# An antibody Fv on ribonuclease Z: reading the interface residue by residue

The target is ribonuclease Z from a Flavobacteriales bacterium.

Target sequence: MKIEHSENFVIVKKDTNQLENFIISLETKINNQLRDKNMIIDLLDFSELTSDLLKLFLKLIVICQKSNNSFVIVNNHINLNEVSDEMMVVPTIQEAKDIVEMEIIERELGM

Starting antibody Fv, with heavy-chain residues prefixed H:, light-chain residues L:, and numbering sequential along each chain: VH: QVQLLESGAVLARPGTSVKISCKASGFTFSRNIFHWVKQRPGQGLEWIGGNNLFYGITMYDPKFQGRVTITADTSTSTVFMELSSLRSEDTAVYYCARVKGLRIAYWGQGTLVTVSS VL: DIQMTQSPSSLSASVGDRVTITCKASQDIYEILSWYQQKPEKAPKSLIYYADSLADGVPSRFSGSGSGTDYTLTISSLQPEDFATYYCLQEVERPKTFGGGTKVEIK

Backbone model:
Amino acid sequence: MKIEHSENFVIVKKDTNQLENFIISLETKINNQLRDKNMIIDLLDFSELTSDLLKLFLKLIVICQKSNNSFVIVNNHINLNEVSDEMMVVPTIQEAKDIVEMEIIERELGM
Amino acid sequence: QVQLLESGAVLARPGTSVKISCKASGFTFSRNIFHWVKQRPGQGLEWIGGNNLFYGITMYDPKFQGRVTITADTSTSTVFMELSSLRSEDTAVYYCARVKGLRIAYWGQGTLVTVSS
Amino acid sequence: DIQMTQSPSSLSASVGDRVTITCKASQDIYEILSWYQQKPEKAPKSLIYYADSLADGVPSRFSGSGSGTDYTLTISSLQPEDFATYYCLQEVERPKTFGGGTKVEIK
Repeated sequence: MKIEHSENFVIVKKDTNQLENFIISLETKINNQLRDKNMIIDLLDFSELTSDLLKLFLKLIVICQKSNNSFVIVNNHINLNEVSDEMMVVPTIQEAKDIVEMEIIERELGM
Repeated sequence: QVQLLESGAVLARPGTSVKISCKASGFTFSRNIFHWVKQRPGQGLEWIGGNNLFYGITMYDPKFQGRVTITADTSTSTVFMELSSLRSEDTAVYYCARVKGLRIAYWGQGTLVTVSS
Repeated sequence: DIQMTQSPSSLSASVGDRVTITCKASQDIYEILSWYQQKPEKAPKSLIYYADSLADGVPSRFSGSGSGTDYTLTISSLQPEDFATYYCLQEVERPKTFGGGTKVEIK
């Protein structure tokens, strides 16, 4: 996996690893080196993403939600009608950045 | 100061329609998820459906047989639920609710709909 | 659909008792389970979210636990204001489904 640090978030790109291995590695990092970070998960290279496969991220989303951090998935192949209502999936990295910045502001304002 | 304020109680005849409003305040209305929940007298809670305003998706439990229409008006920060072809089993309290994260976090006070027999 | 089996449907207890309520899901719900308290003629009130996180303003005598399909709400020492009906809710997928409720009554 490739990791890009920014002031307000971290972008984690899935490489050629199987999704389950990516999830295990990501969980380890979220509990250690990436603790309390707002997360953008770049899945643009994963054209086979399905709503069932998205469920593998639910545990990670809960960890981030409990620490008041954003978790945004980036993919442009999935049908948004099939995405769980509460999951944040957007088609571009820029949209994910915008969502994270907006959520930071909303948390600061008690919204 | 998140608030969900529902419209007042309704007494209705069978076969008519009712439209319940839920006015939201204390947060940015767009990009939110709202749900509607039914509770018959002395019975449990039952999810009806909702609006995901971020994706522009409206959701329904199939059990409500297309008699329910859920809409939103961004200009007034109000969500609506319309129930048509009213029957006696539609007598219930109807709650609107707002999602935060992956959970229903805020509830309206409930709207009693009474369908005369 | 995810079925939520809540038990018991009712129980009688005394002030100071430890009360345990369970919910079993028909499939994994990834700890996306909330507990609500409802008193007569009132809206439900959030108690626990994400299986074990206490909602704001909720007394520490309330706790939640569980993973996978099996979840528990515990009241460590029942107080007079805790006599109510309790519901679990899964929000992993549509339709969102509640447990059938547990009415906690005075013995």

All structures and binding outcomes described here were computed, and none was measured.

## CDR-H2 and CDR-L1 at the nonpolar edges

Step 1 paired H:F54->V in CDR-H2 with L:Y30->V in CDR-L1. The pair was likely a wash in predicted binding, so the starting design stayed as the baseline. H:F54 had lain against the target's M88, V90 and I99; the smaller valine kept only M88. L:Y30 had covered K55 and L58, and its valine touched L58 and K59 instead. H:K100 gained an H-bond to the backbone of M111, which may have offset some of the lost surface.

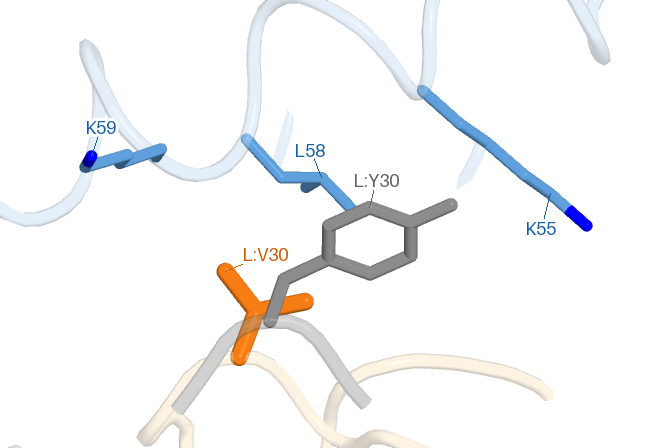
L:Y30->V beside target residues K55, L58 and K59, with the old side chain gray, the new one orange and the target blue. The close-ups each come from a single predicted structure, whose polar contacts are dashed; the text goes by what most predictions agree on, which may be fewer bonds.

## CDR-H3 and the acidic D85/E86 loop

Step 2 combined H:F27->Y in CDR-H1 with H:L102->K in CDR-H3. This variant was predicted to bind the target more tightly than the baseline, and it became the new baseline. H:F27 had only grazed M111, whereas H:Y27 rested on L109 and M111. H:L102 had sat against I61 and E86; H:K102 made only light contact with D85, E86, M87 and M88. Nearby, H:R103 formed a salt bridge with E86. Positive charge plausibly suits this acidic loop better than leucine does, but the two substitutions were not separated.

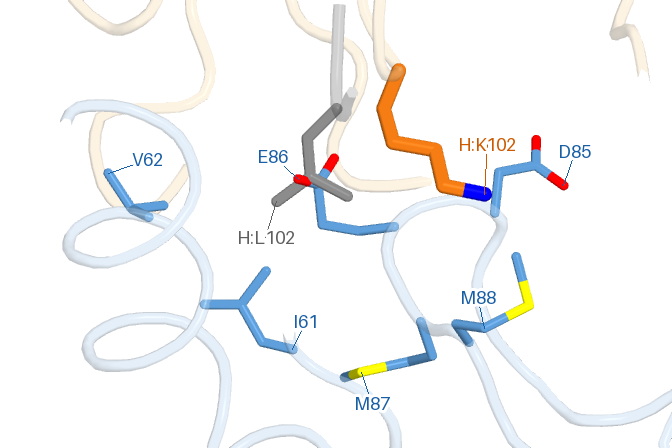
H:L102->K near target residues I61, V62, D85, E86, M87 and M88.

Step 3 put leucine back with H:K102->L and added L:V92->A in CDR-L3. The double substitution was predicted to spare affinity for the target, and the baseline was unchanged. H:L102 settled against E86, while H:R103 lost its salt bridge there. L:V92 had made an H-bond to S84 through its own backbone; L:A92 kept only a slight contact. H:I57 gained contact with N81, H:M59 with D85 and L:I32 with L58, and these may have balanced the losses.

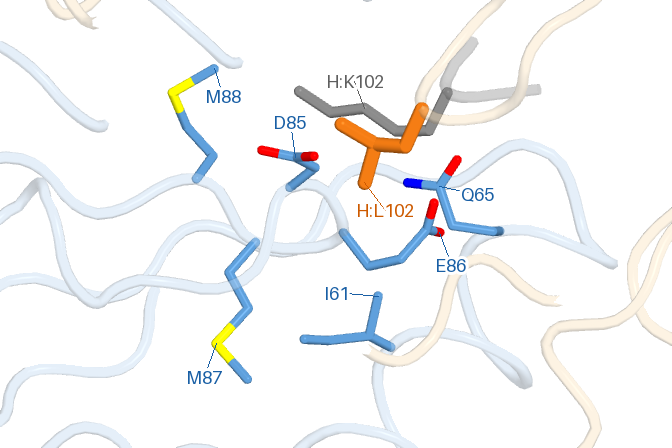
H:K102->L near target residues I61, Q65, D85, E86, M87 and M88.

Step 4 used H:K102->L again, this time with L:R94->E in CDR-L3. Within the binder, this change was predicted to decrease affinity for the target, and the baseline was kept. L:R94 had formed a salt bridge with D85; L:E94 placed a negative charge near that same negative residue. The salt bridges from L:K96 to D85 and from H:R103 to E86 also disappeared, despite new contacts from H:I33 and H:N52 to D85. Charge repulsion at L:94 is the likelier cause, since H:K102->L had also been part of the level pair in step 3, but this is not proof.

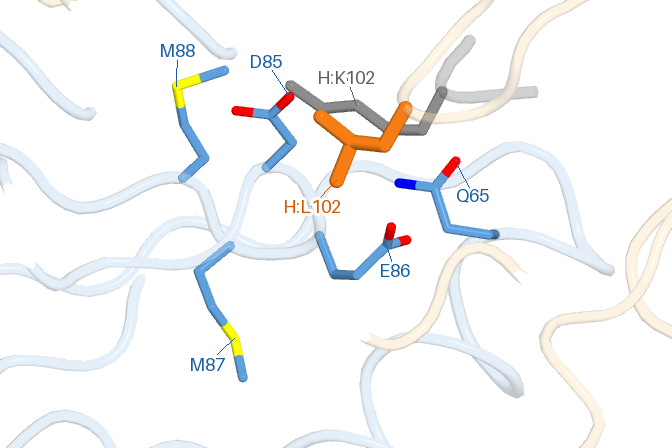
H:K102->L, from the pair with L:R94->E, near target residues Q65, D85, E86, M87 and M88.

## CDR-L2 beside K66, CDR-H1 beside M111

Step 5 joined L:Y50->F and L:S53->T, both in CDR-L2. Set against the baseline, the variant's predicted binding was indistinguishable, and nothing was carried forward. L:F50 kept the contacts with V62, Q65 and K66 but lost the H-bonds to K66 and E86. L:S53 and L:T53 each made only slight contact with K66. The retained aromatic ring may account for much of what L:Y50 contributed here.

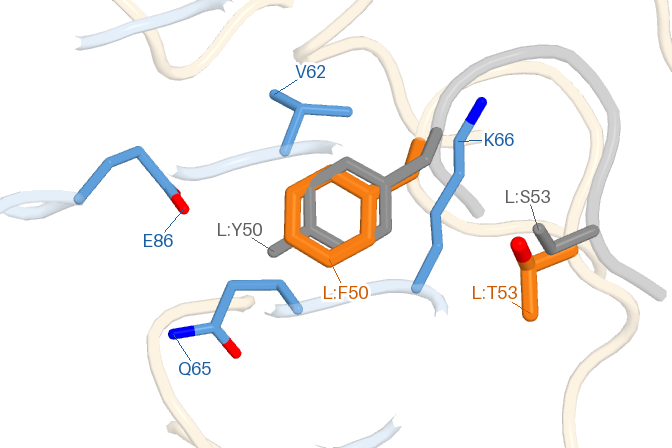
L:Y50->F and L:S53->T near target residues V62, Q65, K66 and E86.

Step 6 tested H:Y27->F in CDR-H1 together with H:G101->N in CDR-H3. What the pair did, basically, was leave predicted binding as it was, and the baseline stood. H:Y27 had rested on L109 and M111; H:F27 only brushed M111. H:G101 had lightly touched M111, and H:N101 lightly touched Q65. The H:R103 salt bridge with E86 was lost, while L:R94 gained an H-bond to the backbone of V83. At this stage H:Y27 had no polar partner on the target, which may be why losing its hydroxyl cost little.

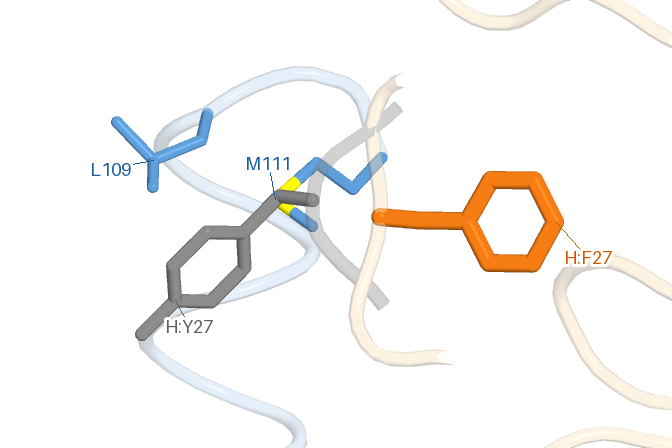
H:Y27->F near target residues L109 and M111.

Step 7 brought together H:R31->Y in CDR-H1 and L:S53->I in CDR-L2. The pair was likely an improvement in predicted binding, and both substitutions entered the baseline. H:R31 had lain against M102, but H:Y31 made no lasting contact with the target, and H:F29 took up M102 instead. L:I53 covered K66, which serine had only grazed. The larger nonpolar side chain may pair well with the aliphatic part of that lysine, though the gain cannot be assigned to either substitution.

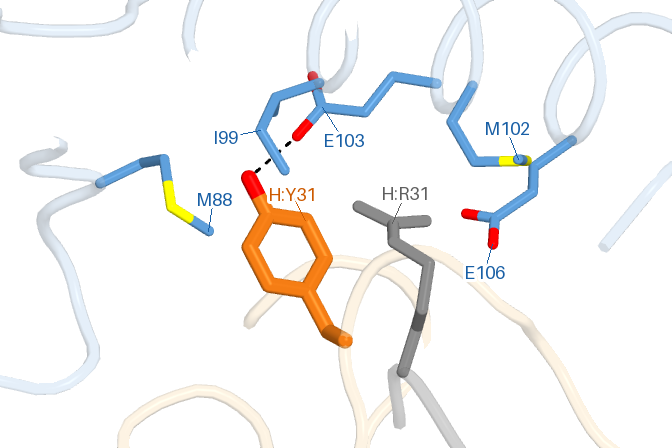
H:R31->Y near target residues M88, I99, M102, E103 and E106.

## CDR-H3 and the light chain around L58 and E86

Step 8 paired H:K102->F in CDR-H3 with L:I32->L in CDR-L1. This variant was predicted to bind the target less tightly than the baseline, which was retained. H:K102 had rested on E86; H:F102 reached D85, E86, M87 and M88. L:L32 kept V62 and E86 and added L58. Even so, E86 lost its salt bridge with H:R103 and its H-bond with L:Y50, and H:F29 left M102. Phenylalanine offers no charge to an acidic loop, which may explain why more contact did not help.

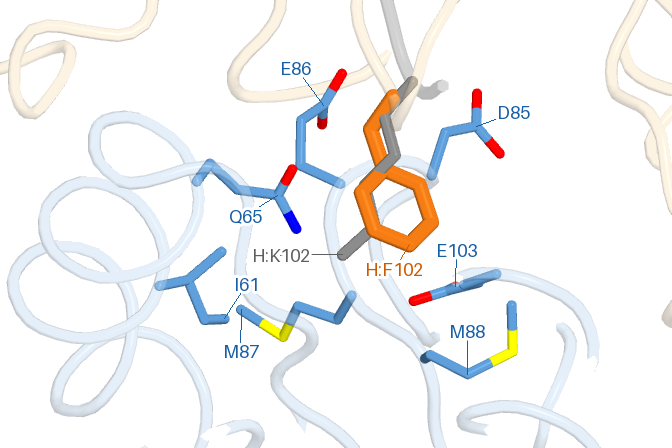
H:K102->F near target residues I61, Q65, D85, E86, M87, M88 and E103.

Step 9 combined H:T28->I in CDR-H1 with L:V92->L in CDR-L3. The double substitution was predicted to spare affinity for the target, and the baseline did not move. Residue H:28 made only faint contact with M111 before and after. L:V92 had lightly touched L58 and S84; L:L92 pressed on L58 and formed an H-bond to S84 through its backbone. The contacts look slightly richer, and they do not explain why predicted binding stayed level.

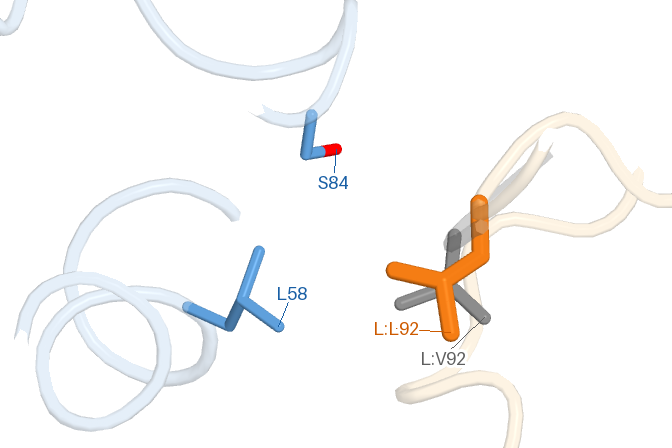
L:V92->L near target residues L58 and S84.

## CDR-H1 and CDR-H2 over M88 and the C-terminal helix

Step 10 made H:S30->Y in CDR-H1 and H:Y55->F in CDR-H2. Within the binder, this change was predicted to increase affinity for the target, and both substitutions were carried forward. H:S30 had no lasting contact. H:Y30 covered M88, I99, M102 and E103, with an H-bond to E103 and another from its backbone to E106. H:F55 gave up an H-bond to the backbone of V89 but lay against L80 and M88. H:Y27 now H-bonded to E106, and H:Y31 to the backbone of D85. A large aromatic side chain with a hydroxyl plausibly suits this mix of nonpolar and acidic residues, though H:F55 may have contributed.

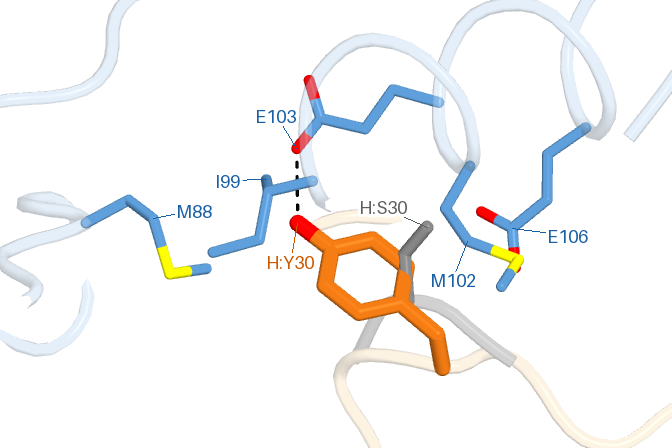
H:S30->Y near target residues M88, I99, M102, E103 and E106.

## CDR-L3 against D85, CDR-H1 against E106

Step 11 changed two CDR-L3 residues, L:V92->I and L:R94->Y. Set against the baseline, the variant's predicted binding was inferior, and the baseline held. L:I92 kept valine's contacts with L58 and S84. L:R94 had formed a salt bridge with D85 and an H-bond to the backbone of N81; L:Y94 kept an H-bond to D85 but lost the charge pairing. That loss is a reasonable suspect, although L:V92->I is not cleared.

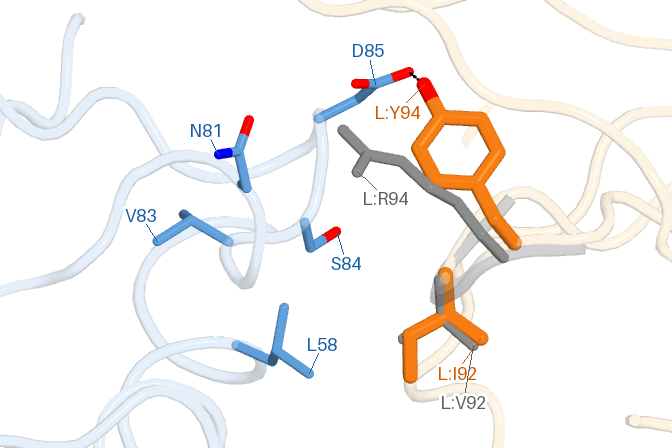
L:R94->Y and L:V92->I near target residues L58, N81, V83, S84 and D85.

Step 12 set H:Y31->R in CDR-H1 beside a second use of L:V92->I. What the pair did, basically, was reduce predicted binding, so neither was kept. H:Y31 had contacted D85 and M88. H:R31 turned to M102 and a salt bridge with E106, while H:Y27 lost its contacts with E106 and H:Y30 left M88. The new charge pair probably did not repay the lost tyrosine contacts. L:I92 again matched valine's contacts, so they give no sign of its effect.

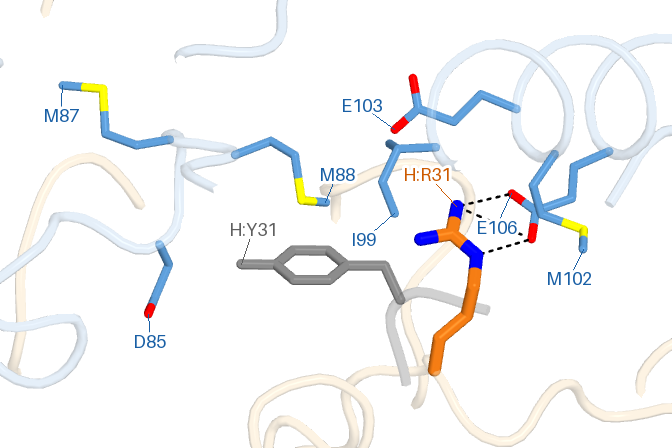
H:Y31->R near target residues D85, M87, M88, I99, M102, E103 and E106.

Step 13 combined H:Y30->R in CDR-H1 with L:I53->F in CDR-L2. The pair was likely a setback, and a large one, in predicted binding; the baseline remained. H:R30 made no lasting contact, so everything H:Y30 had held on M88, I99, M102, E103 and E106 was gone. H:Y27 also lost E106, and H:Y31 its H-bond to D85. L:F53 still covered K66. Arginine has no aromatic ring to offer the nonpolar residues here, which may be the main cost.

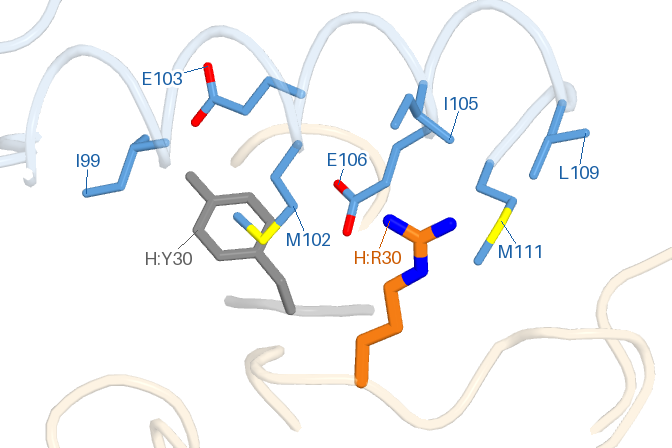
H:Y30->R near target residues I99, M102, E103, I105, E106, L109 and M111.

Step 14 repeated H:Y27->F, now with H:R103->Y in CDR-H3. This variant was predicted to bind the target less tightly than the baseline, which stayed in place. H:F27 kept M111 but lost the H-bond to E106, a bond that had not existed in step 6. H:R103 had formed a salt bridge with E86, and H:Y103 touched nothing steadily. H:Y30 also let go of M88 and E103. Lost polar and charged partners may both matter, and the pair does not separate them.

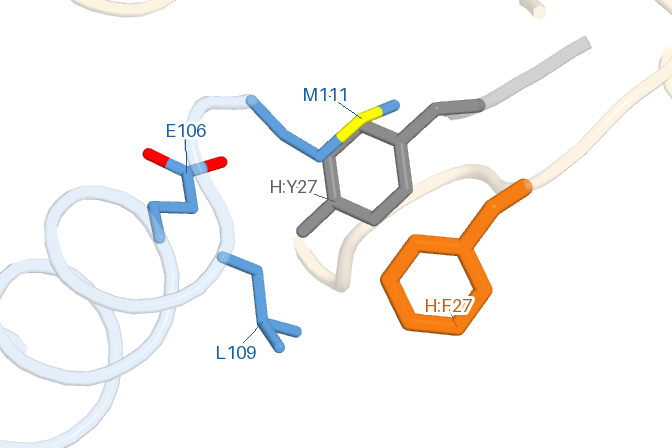
H:Y27->F near target residues E106, L109 and M111.

Step 15 placed H:Y30->N in CDR-H1 alongside L:R94->W in CDR-L3. The double substitution was predicted to compromise affinity for the target, and the baseline was kept. H:N30 made no lasting contact, and H:Y27 again lost E106. L:W94 lay against D85 without arginine's salt bridge or its H-bond to N81. Asparagine is probably too small and polar to replace tyrosine, but the change at L:94 may share the blame.

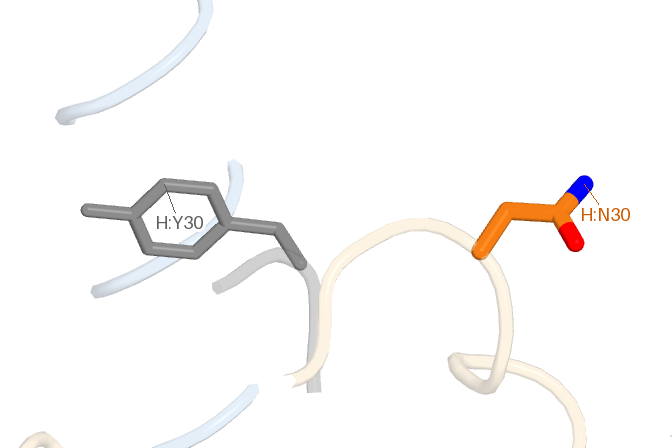
H:Y30->N, with the old binder laid onto the new pose and no target residue close enough to be drawn.

Step 16 joined H:F55->I in CDR-H2 to L:R94->V in CDR-L3. Within the binder, this change was predicted to decrease affinity for the target, and the baseline was unchanged. H:F55 had rested on L80 and M88; H:I55 only skimmed L80, V89 and V90. L:V94 lost every steady contact arginine had made. The loss of an aromatic ring and of a positive charge could each contribute.

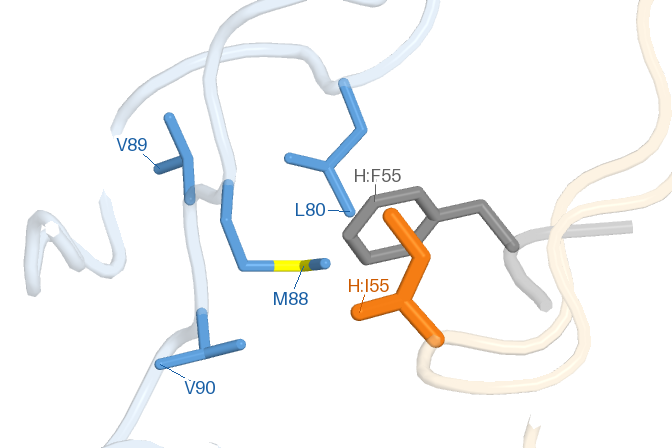
H:F55->I near target residues L80, M88, V89 and V90.

## The final design and what this target wants

The overall best was the baseline set in step 10. It carries H:F27->Y, H:S30->Y, H:R31->Y, H:Y55->F, H:L102->K and L:S53->I, and its predicted binding is far better than the starting design's.

Final design: VH: QVQLLESGAVLARPGTSVKISCKASGYTFYYNIFHWVKQRPGQGLEWIGGNNLFFGITMYDPKFQGRVTITADTSTSTVFMELSSLRSEDTAVYYCARVKGKRIAYWGQGTLVTVSS VL: DIQMTQSPSSLSASVGDRVTITCKASQDIYEILSWYQQKPEKAPKSLIYYADILADGVPSRFSGSGSGTDYTLTISSLQPEDFATYYCLQEVERPKTFGGGTKVEIK

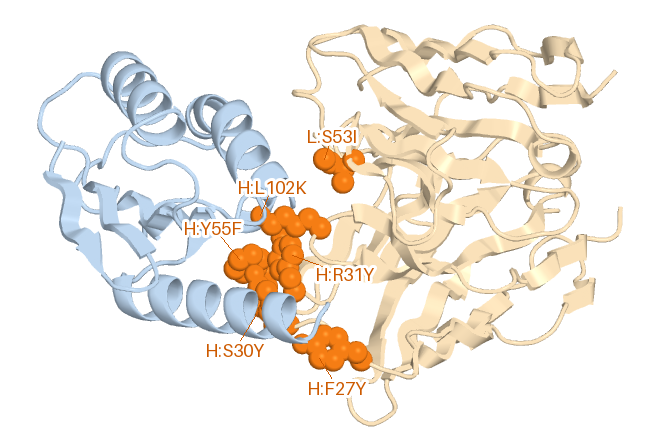
The whole final complex, with the target pale blue, the binder pale orange and the side chains that differ from the start shown as orange spheres.

The predictions favor an aromatic CDR-H1 over M88 and the C-terminal helix. H:30 is the clearest case: tyrosine arrived in a gain, and the pairs replacing it with arginine or asparagine both lost, the first heavily. Tyrosine at H:31 is also favored over arginine, with less certainty. At H:27, the hydroxyl seems worth keeping once it reaches E106. At H:55, a flat aromatic ring looks safer than isoleucine.

The D85/E86 loop calls for positive charge. At L:94, glutamate, tyrosine, tryptophan and valine each appeared in a losing pair, so arginine is the residue to keep and an acid there is best avoided. At H:102, lysine is a sensible choice, but leucine once came out level, so the preference is modest. H:R103 can pair with E86, yet several level variants lacked that bond.

Beside K66, the predictions favor an aromatic residue at L:50 and accept isoleucine at L:53. L:92 tolerated alanine and leucine, while isoleucine appeared only in losing pairs, for reasons its contacts do not show. Because every step changed two residues, these preferences are best tested one substitution at a time.